Side-chain replacements in a minibinder against Q56419

The target was the protein with UniProt accession Q56419. Its site was a largely hydrophobic surface of helices and loops, bordered by charged side chains.

Target sequence: MEGRTLEEVQEEVFKRHGVLVPKKELEDLAKALEEAGLLLTEKVEARLKEEEEKLKRERPMRLAGLSYPEGEREARAFLEAFRASYPGEGEEARVLLMPHLEPSRVPEVYGAALAALEKTPPPERIYLVGVAHRPLKEKAAALPVPFQTPFGPALPDLPALQALDALLPFELFNTPLAFREEHSLELPLFFLKGRFPEARVLPLLVARRSPELGEALKVVLRDFPGLLVLAVDLSHVGPRFGDTPLTRTLAEEARRRDLGFLERLAEGEPEAALAFLGANPTRIDGVEVVASLLPLLRERKGKVLAHRLDLEAPTLSAVGAGTLVL

Starting minibinder, 108 residues: GDLIERLEELAEEVIRYLKEHGEEELAREIEEQIKDIIEALKSGDTESAIEILTELAETIARVLHRLGAPEELVQKVAILIYDVARALGMSPEQIYYIAKRFARAIER

The predicted pose of the binder on its target:
Amino acid sequence: MEGRTLEEVQEEVFKRHGVLVPKKELEDLAKALEEAGLLLTEKVEARLKEEEEKLKRERPMRLAGLSYPEGEREARAFLEAFRASYPGEGEEARVLLMPHLEPSRVPEVYGAALAALEKTPPPERIYLVGVAHRPLKEKAAALPVPFQTPFGPALPDLPALQALDALLPFELFNTPLAFREEHSLELPLFFLKGRFPEARVLPLLVARRSPELGEALKVVLRDFPGLLVLAVDLSHVGPRFGDTPLTRTLAEEARRRDLGFLERLAEGEPEAALAFLGANPTRIDGVEVVASLLPLLRERKGKVLAHRLDLEAPTLSAVGAGTLVL
Amino acid sequence: GDLIERLEELAEEVIRYLKEHGEEELAREIEEQIKDIIEALKSGDTESAIEILTELAETIARVLHRLGAPEELVQKVAILIYDVARALGMSPEQIYYIAKRFARAIER
């Protein structure tokens, strides 16, 4: 019906069914369909506005009972099990790179992050920078509300967030709905809040490279010191990501690419790390985060604590995850 | 929204808390400072309104810290102060300064 004249529709019905439908009846039908579509659109928009208003007060748990336990006691046991899956010692982090992939798929990588946190003095605040999986109105966004966890609410550092917003050429508090289901914040936050229950949080998302964000954060971190966390996954390979089926050779190449990227970051050379990835930065989930935060990563040396390329046999695909301290 | 309405909200939240904790004189002083901001705005003296808000923000933070105010109230006050600062058209540097002073005072 859309894109056709009523006469064309009438003729088509006659050809197919031998019935000539009066033009008035077709006009009435078209109007009814248009009105029904408008009403459905209004209901969806009203629902989204309601959800947006709720997110201006708090961000509830979405993955409790799915990715981590809902109860606090069970959640603490969960943390200890993940720490035990990494037998090594951590190192103190001023910057921590950790995954946001499903924790049960890469337990020792999260365990390495916990080991690093054990060596890290409790920060006053955590700058948690994730990857926006839904569109943002700007290059980056924050949600300045409590995020619920099994360990209690992770409270926002409102003064630091407001200072950051003031320095940006765009409104930082711009897309509450993008946070509703954003696992790149929720999954790392579970581990961070479990280890640093008193730290306030700056929950940040990057959708596209924002040099302005990195420059502003460099200023804010000077006056509002804290732990910077890059909550990012690494290589995405295989048909689930629009690529050829994973082979042993391609998996080995992805692992080498991930480690080469992390090692260059560990050398304090983030531009070299990005250049190493070549022309396809979308192959690594966190490239936009790293590209935005260059001023905070330059000349900061550290160590790769863990890496895994997590294989998805049913989809012939894989996702890389790593833990890096700087 | 309405700048005066935001100022009255800020006043209501802080003054109610202070009165509940026996700080009647301080509540009166803060009410007068908010009234001074409103009068400065009515006379078109935005610079005076900004100066008063800057001092008021730090004063409120110190008082809320001293009284052990619940985090929910501290956050609501921080939001209201930020909203007022933006509605006054304060520069990025002025807003940054208020946020920094508020944080320093509430953390002591």
């Amino acid at each position: 019906m859309e894109g056709r004249t009523l006469e064309e529709v009438q003729e088509e019905v006659f050809k197919r069914h031998g019935v000539l439908v009066p033009k008035k009846e077709l006009e009435d039908l078209a109007k009814a369909l248009e009105e029904a579509g408008l009403l459905l659109t209004e209901k969806v928009e009203a629902r989204l506005k309601e959800e947006e208003e709720k997110l201006k007060r708090e961000r509830p748990m979405r993955l409790a009972g799915l990715s981590y336990p809902e109860g606090e006691r069970e959640a603490r046991a969960f943390l200890e099990a993940f720490r035990a899956s990494y037998p090594g010692e951590g190192e103190e982090a001023r910057v921590l790179l950790m995954p946001h992939l499903e924790p049960s798929r890469v337990p020792e990588v999260y365990g390495a992050a916990l080991a690093a946190l054990e060596k890290t003095p409790p920060p006053e605040r955590i700058y948690l920078v994730g990857v926006a999986h839904r569109p943002l109105k700007e290059k980056a966004a924050a949600l300045p509300v409590p995020f619920q966890t099994p360990f209690g609410p992770a409270l926002p550092d409102l003064p630091a967030l407001q200072a950051l917003d003031a320095l940006l050429p765009f409104e930082l508090f711009n897309t509450p709905l993008a946070f509703r289901e954003e696992h790149s914040l929720e999954l790392p936050l579970f581990f961070l809040k479990g280890r640093f229950p008193e730290a306030r949080v700056l929950p940040l998302l990057v959708a596209r490279r924002s040099p302005e964000l990195g420059e502003a954060l460099k200023v804010v971190l000077r006056d509002f010191p804290g732990l910077l966390v890059l909550a990012v996954d690494l290589s995405h390979v295989g048909p689930r990501f629009g690529d050829t089926p994973l082979t042993r050779t391609l998996a080995e190449e992805a692992r080498r690419r991930d480690l080469g990227f992390l090692e260059r970051l560990a050398e304090g050379e983030p531009e070299a790390a990005l250049a190493f990835l070549g022309a396809n930065p979308t192959r690594i989930d966190g490239v936009e985060v790293v590209a935005s935060l260059l001023p905070l990563l330059r000349e900061r040396k550290g160590k790769v604590l863990a890496h895994r390329l997590d294989l998805e046999a049913p989809t012939l695909s894989a996702v890389g995850a790593g833990t890096l301290v700087l | 929204g309405d700048l005066i309405e935001r100022l009255e909200e800020l006043a209501e939240e802080v003054i109610r808390y202070l009165k509940e904790h026996g700080e009647e004189e301080l509540a009166r002083e803060i009410e007068e400072q908010i009234k001074d901001i409103i009068e400065a705005l009515k006379s078109g003296d935005t610079e005076s309104a900004i100066e008063i808000l800057t001092e008021l923000a730090e004063t409120i933070a110190r008082v809320l810290h001293r009284l052990g105010a619940p985090e929910e109230l501290v956050q609501k006050v921080a939001i209201l102060i930020y909203d007022v600062a933006r509605a006054l058209g304060m520069s990025p540097e002025q807003i940054y300064y208020i946020a920094k002073r508020f944080a320093r005072a509430i953390e002591r």

All structures and binding outcomes here were predictions, with no measured affinities behind them.

Initially, binder helix 4 placed Ala78 and Ile79 against target Leu158, and Tyr82 against target Gln162 and Asp165. On binder helix 5, Tyr96 lay among target Ala163, Leu167, Val219 and Asp223, while Ala99 and Ala103 rested on target Pro159. Each variant was made from, and compared with, the best binder so far, called the baseline.

1. Ile79→Trp, Tyr82→Met and Tyr97→Glu were together predicted to weaken binding greatly. Trp79 reached beyond target Leu158 to Pro144, Gln162 and Phe173. Met82 still touched target Gln162 but lost the tyrosine's packing and hydrogen bond with Asp165, and the salt bridge from binder Arg86 to target Glu171 disappeared. Position 97 had no stable target contact before or after. The polar losses may have outweighed the added packing, and the baseline was kept.

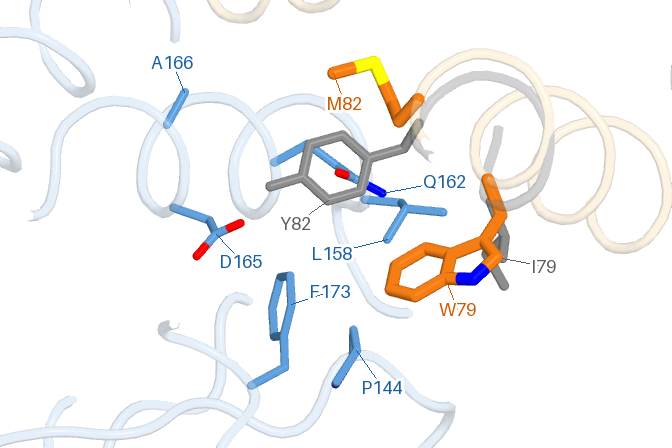
Ile79→Trp and Tyr82→Met, with old side chains in gray, new ones in orange, and target residues including Leu158, Gln162, Asp165 and Phe173 in blue. Throughout, dashed lines are the polar contacts of just the one model drawn; the text counts only contacts that most of the models share.

2. Ile79→Trp, Asp83→Tyr and Tyr97→Glu left predicted binding about the same and were not adopted. Trp79 again covered target Pro144, Leu158 and Phe173, while binder positions 83 and 97 made no lasting contact. Because this variant shared two replacements with the first but retained Tyr82, the loss of that tyrosine seemed the likeliest cause of the earlier decline.

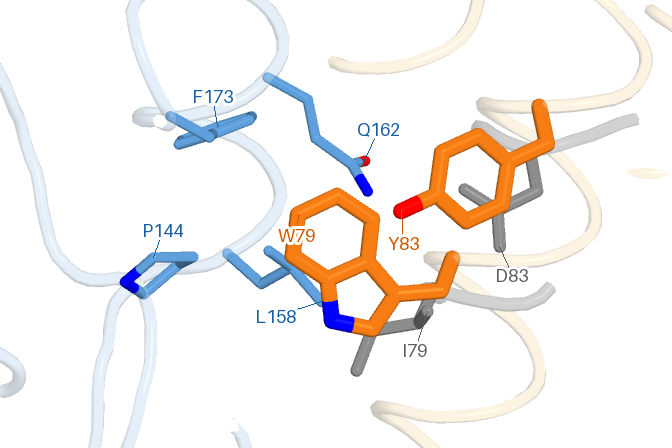
Ile79→Trp and Asp83→Tyr, with target Pro144, Leu158, Gln162 and Phe173.

3. With Tyr97→Glu and Ala103→Leu, the design was far less likely to bind, by the model, and was discarded. Ala103 had sat against target Pro159 and Phe224, but the variant could not be placed reliably on the target, leaving no new contacts to interpret. A branched leucine may have fitted poorly in the alanine's space, although it was not tested alone.

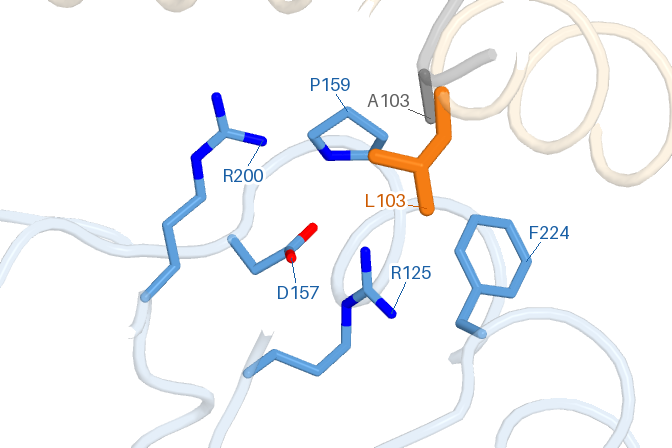
Ala103→Leu, with target residues including Pro159 and Phe224.

4. Tyr96→Asn with Ala99→Lys was predicted to destabilize the complex severely, so the baseline stood. Tyr96 had combined hydrophobic packing with hydrogen bonds to target Asp223 and the backbone of Val219, whereas Asn96 held no consistent contact. The binder adopted a different pose, in which Lys99 left target Pro159 and Ala163 and hydrogen-bonded to the backbone of Asp165, Ala166 and Leu168. Either losing the ring or putting a long, charged side chain at a close-packed position could have displaced it.

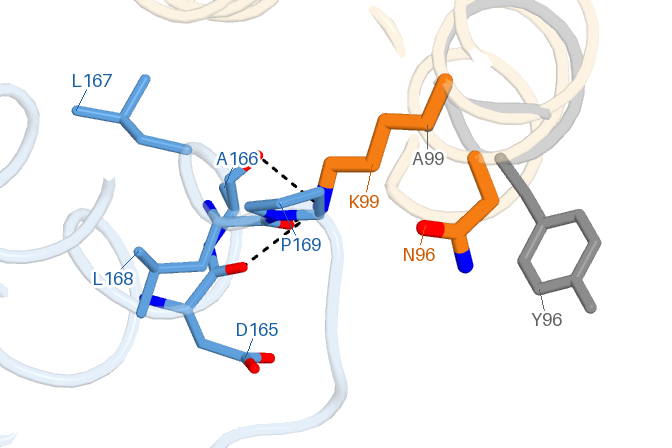
Tyr96→Asn and Ala99→Lys, with the old binder overlaid on the new pose beside target Asp165, Ala166, Leu167, Leu168 and Pro169.

5. Tyr97→Glu and Glu107→Arg were computed to be favorable, and both entered the baseline. Glu107 had formed salt bridges with target Arg125 and Arg200 while lying near the acidic Glu124 and Asp157. Arg107 paired with those acids instead, though it lay against the like-charged Arg200. Binder Glu71 also gained a salt bridge to target Arg200, and Glu97 had no steady partner. The rearranged charge pairs offered a plausible explanation, but neither replacement was isolated.

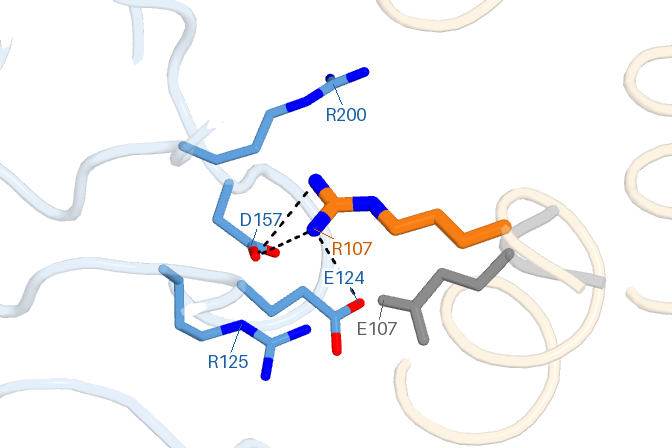
Glu107→Arg, with target Glu124, Arg125, Asp157 and Arg200.

6. The variant carrying Lys76→Trp and Arg107→Glu ranked far worse and was dropped. Glu107 gave up the salt bridges to target Glu124 and Asp157, pairing with Arg125 while sitting near the negative charge of Glu124. Neither lysine nor tryptophan at binder position 76 engaged the target steadily. The contacts could not show whether the large penalty came from the charge reversal, an indirect effect of Trp76, or both.

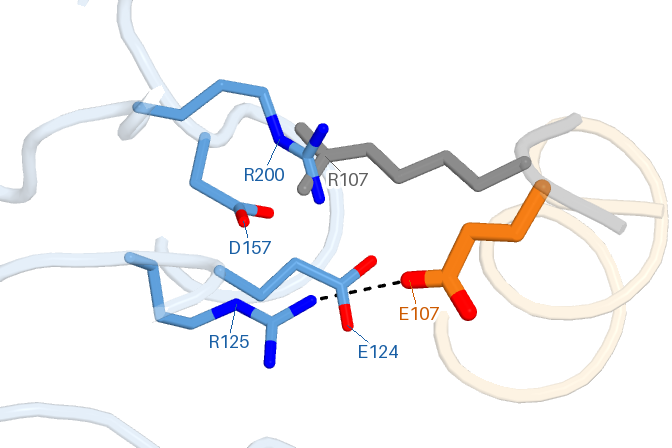
Arg107→Glu, with target Glu124, Arg125, Asp157 and Arg200.

7. Ala78→Ser, Ile79→Trp, Glu97→Asp and Ala99→Ser were predicted to strengthen binding, and all were carried forward. Ser78 stayed on target Leu158 and hydrogen-bonded to Gln162, as Ala78 had through its backbone. Trp79 added target Pro144 and Phe173 to its Leu158 contact, a nonpolar patch suited to a broad aromatic ring. Ser99 preserved the packing on target Pro159 and Ala163, and Asp97 made no stable contact. Since Trp79 had appeared earlier without a net gain, the improvement could be assigned only to the combination.

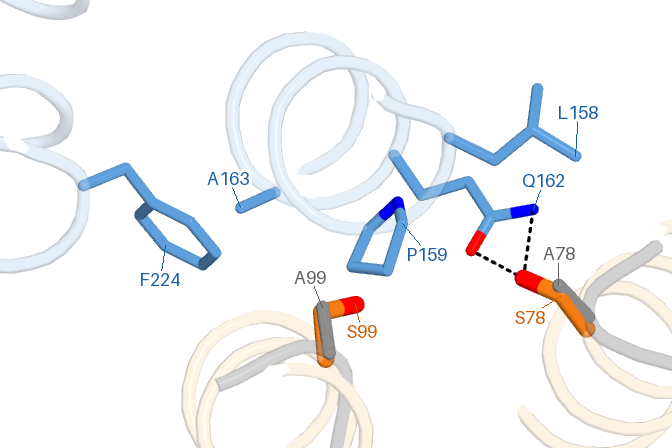
Ala78→Ser and Ala99→Ser, with target residues including Leu158, Pro159, Gln162 and Ala163.

8. Tyr96→Ile alone was computed to be roughly neutral, and the baseline kept its tyrosine. Isoleucine maintained contact with target Ala163, Leu167 and Asp223, but lost Val219, Val220, Phe224 and the tyrosine's hydrogen bonds. Elsewhere, binder Pro92 met target Ala166, and binder Arg86 switched from target Glu171 to Asp165. The hydrogen bonds at position 96 thus appeared dispensable when a hydrophobic side chain remained.

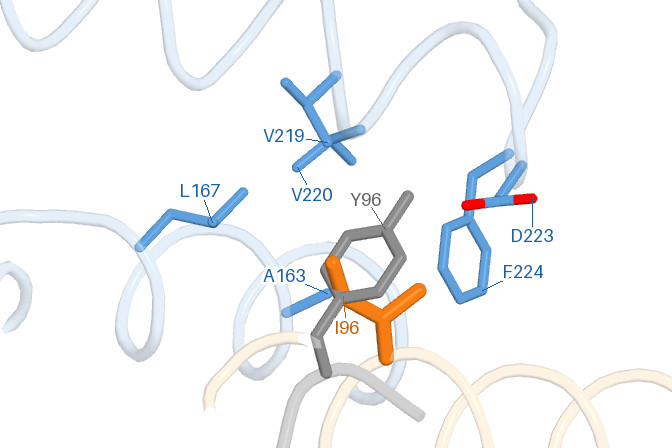
Tyr96→Ile, with target Ala163, Leu167, Val219, Val220, Asp223 and Phe224.

9. Ala103→Ser with Arg107→Glu ranked level with the baseline and was not retained. Serine touched target Pro159 and Phe224 as alanine had. Glu107 bridged to target Arg125 and Arg200 but approached Glu124 and Asp157, and binder Glu71 lost its bridge to Arg200, so attraction and repulsion may have balanced. In this baseline Arg107 had no longer shown its salt bridges, which might explain why the reversal was tolerated here, as might the absence of Trp76.

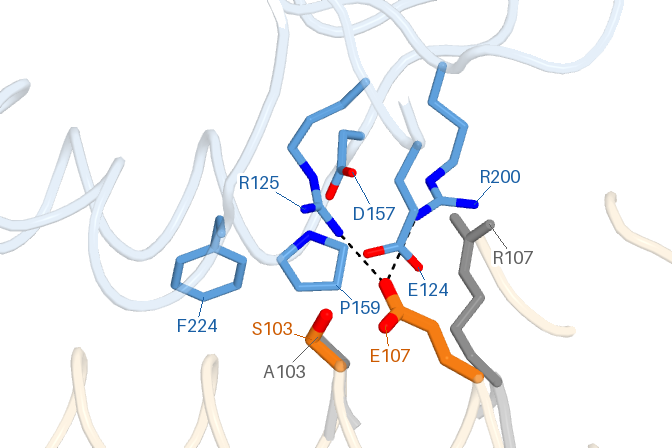
Ala103→Ser and Arg107→Glu, with target Glu124, Arg125, Asp157, Pro159, Arg200 and Phe224.

10. Ala103→Ser and Arg107→Ser made little difference to predicted binding, leaving the baseline in place. Ser103 kept the alanine's contacts, while the short Ser107 left target Arg200 and only grazed Glu124. Binder Arg104 lost a salt bridge to target Asp223. A charge at position 107 seemed unnecessary in this background.

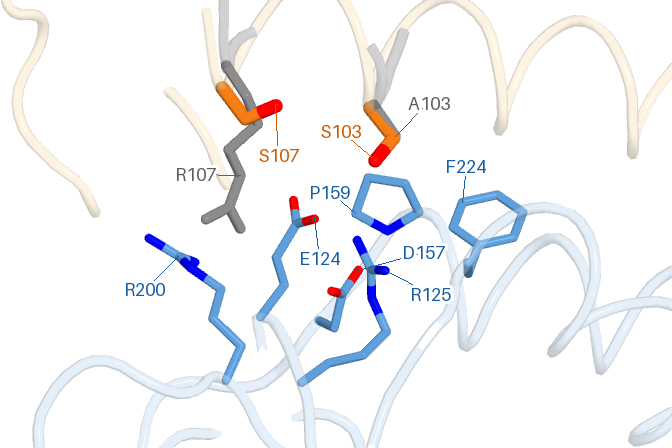
Ala103→Ser and Arg107→Ser, with target residues including Glu124, Pro159, Arg200 and Phe224.

11. With Ala103→Ser alone, the design was about as likely to bind as before, by the model, and the baseline was unchanged. Packing against target Pro159 and Phe224 persisted, consistent with the similar size of the two side chains. Binder Arg86 gained a salt bridge to target Asp165, while binder Arg104 lost its bridge to target Asp223.

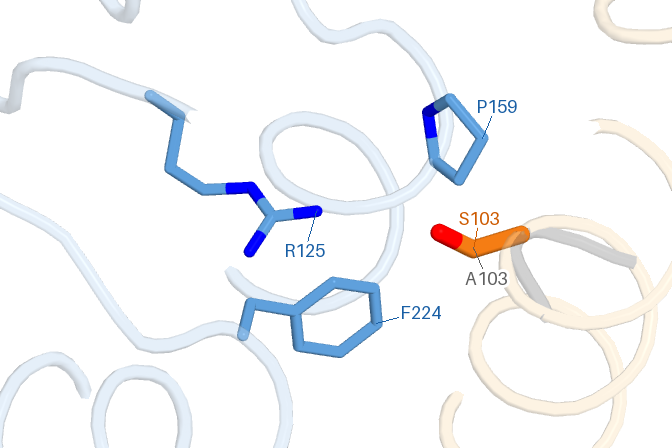
Ala103→Ser, with target Arg125, Pro159 and Phe224.

12. Ala87→Arg, Ile98→Leu and Ala103→Ser were predicted to stabilize the complex, and this variant became the baseline. Positions 87 and 98 had no persistent target contact before or after, and Ser103 remained on target Pro159 and Phe224. Binder Arg86 gained a salt bridge to target Asp165, while binder Lys100 lost its bridge to target Asp223. Ser103 alone had been neutral, suggesting a role for Arg87 or Leu98, but the contacts did not explain the gain.

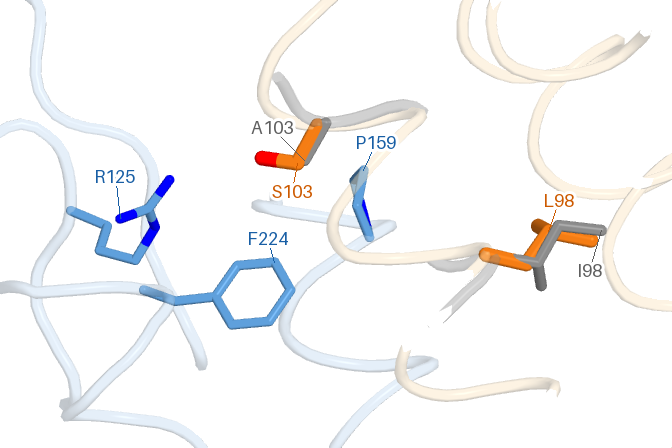
Ile98→Leu and Ala103→Ser, with target Arg125, Pro159 and Phe224.

13. The pair Tyr96→Met and Ser103→Met was computed to be unfavorable and was set aside. Met96 retained target Ala163, Val220, Asp223 and Phe224, but lost Leu167, Val219 and the tyrosine's hydrogen bonds. Met103 reached no partners beyond those of serine. The tolerated Ile96 had kept target Leu167, so losing that contact may have mattered, as may the extra bulk at position 103.

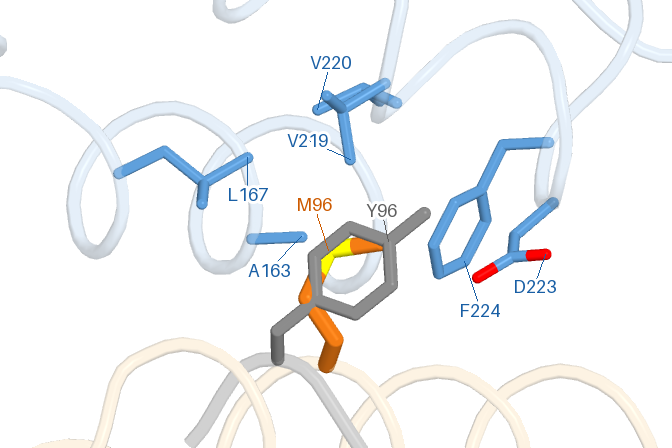
Tyr96→Met, with target Ala163, Leu167, Val219, Val220, Asp223 and Phe224.

14. Trp79→Asn with Ser103→Met was predicted to weaken binding sharply and was not adopted. The small, polar Asn79 lost target Pro144 and Phe173 and only brushed Leu158, while Met103 kept target Phe224 but lost Pro159. Hydrogen bonds from binder Ser78 and Tyr82 to target Gln162, and from Tyr82 to target Asp165, also disappeared. Removing the tryptophan probably loosened helix 4, although Met103 may have contributed.

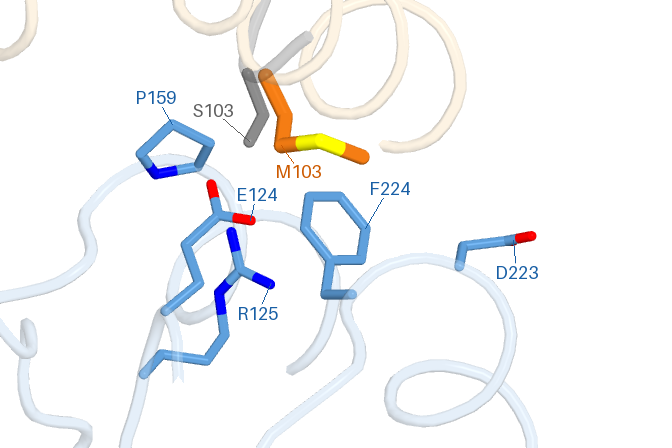
Ser103→Met, with target Glu124, Arg125, Pro159, Asp223 and Phe224.

Variant 12 was the best design overall, ranking far better than the start with a confidently predicted interface. Relative to the start, it carried Ala78→Ser, Ile79→Trp, Ala87→Arg, Tyr97→Asp, Ile98→Leu, Ala99→Ser, Ala103→Ser and Glu107→Arg.

Final sequence: GDLIERLEELAEEVIRYLKEHGEEELAREIEEQIKDIIEALKSGDTESAIEILTELAETIARVLHRLGAPEELVQKVSWLIYDVARRLGMSPEQIYDLSKRFSRAIRR

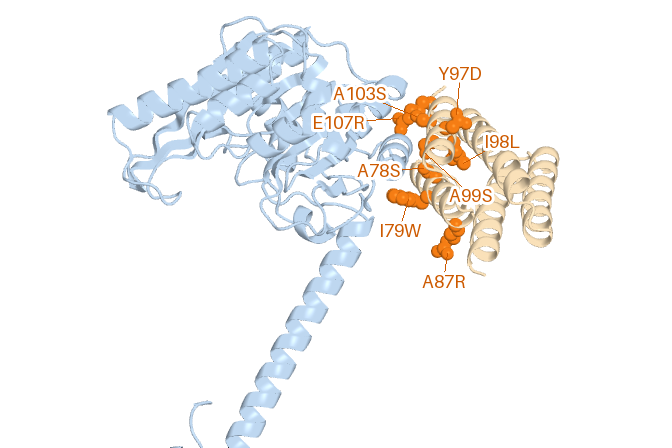
The final complex, with the target in pale blue, the binder in pale orange and side chains that differ from the start as orange spheres.

On binder helix 4, the predictions favored a hydrophobic residue at position 79 over target Leu158, with tryptophan extending to Pro144 and Phe173. Around it, the best design used Ser78 and Tyr82 for hydrogen bonds in the region of target Gln162 and Asp165, and Arg86 for salt bridges to target Asp165 and Glu171. On helix 5, the predictions favored tyrosine or isoleucine at 96 against target Ala163 and Leu167, and alanine or serine at 99 and 103 against target Pro159. Position 107 faced mixed charges and, in a later baseline, tolerated arginine, glutamate or serine. The choices to avoid, each seen only alongside other replacements, were tryptophan at 76, asparagine at 79 or 96, methionine at 82 or 96, lysine at 99, and leucine or methionine at 103.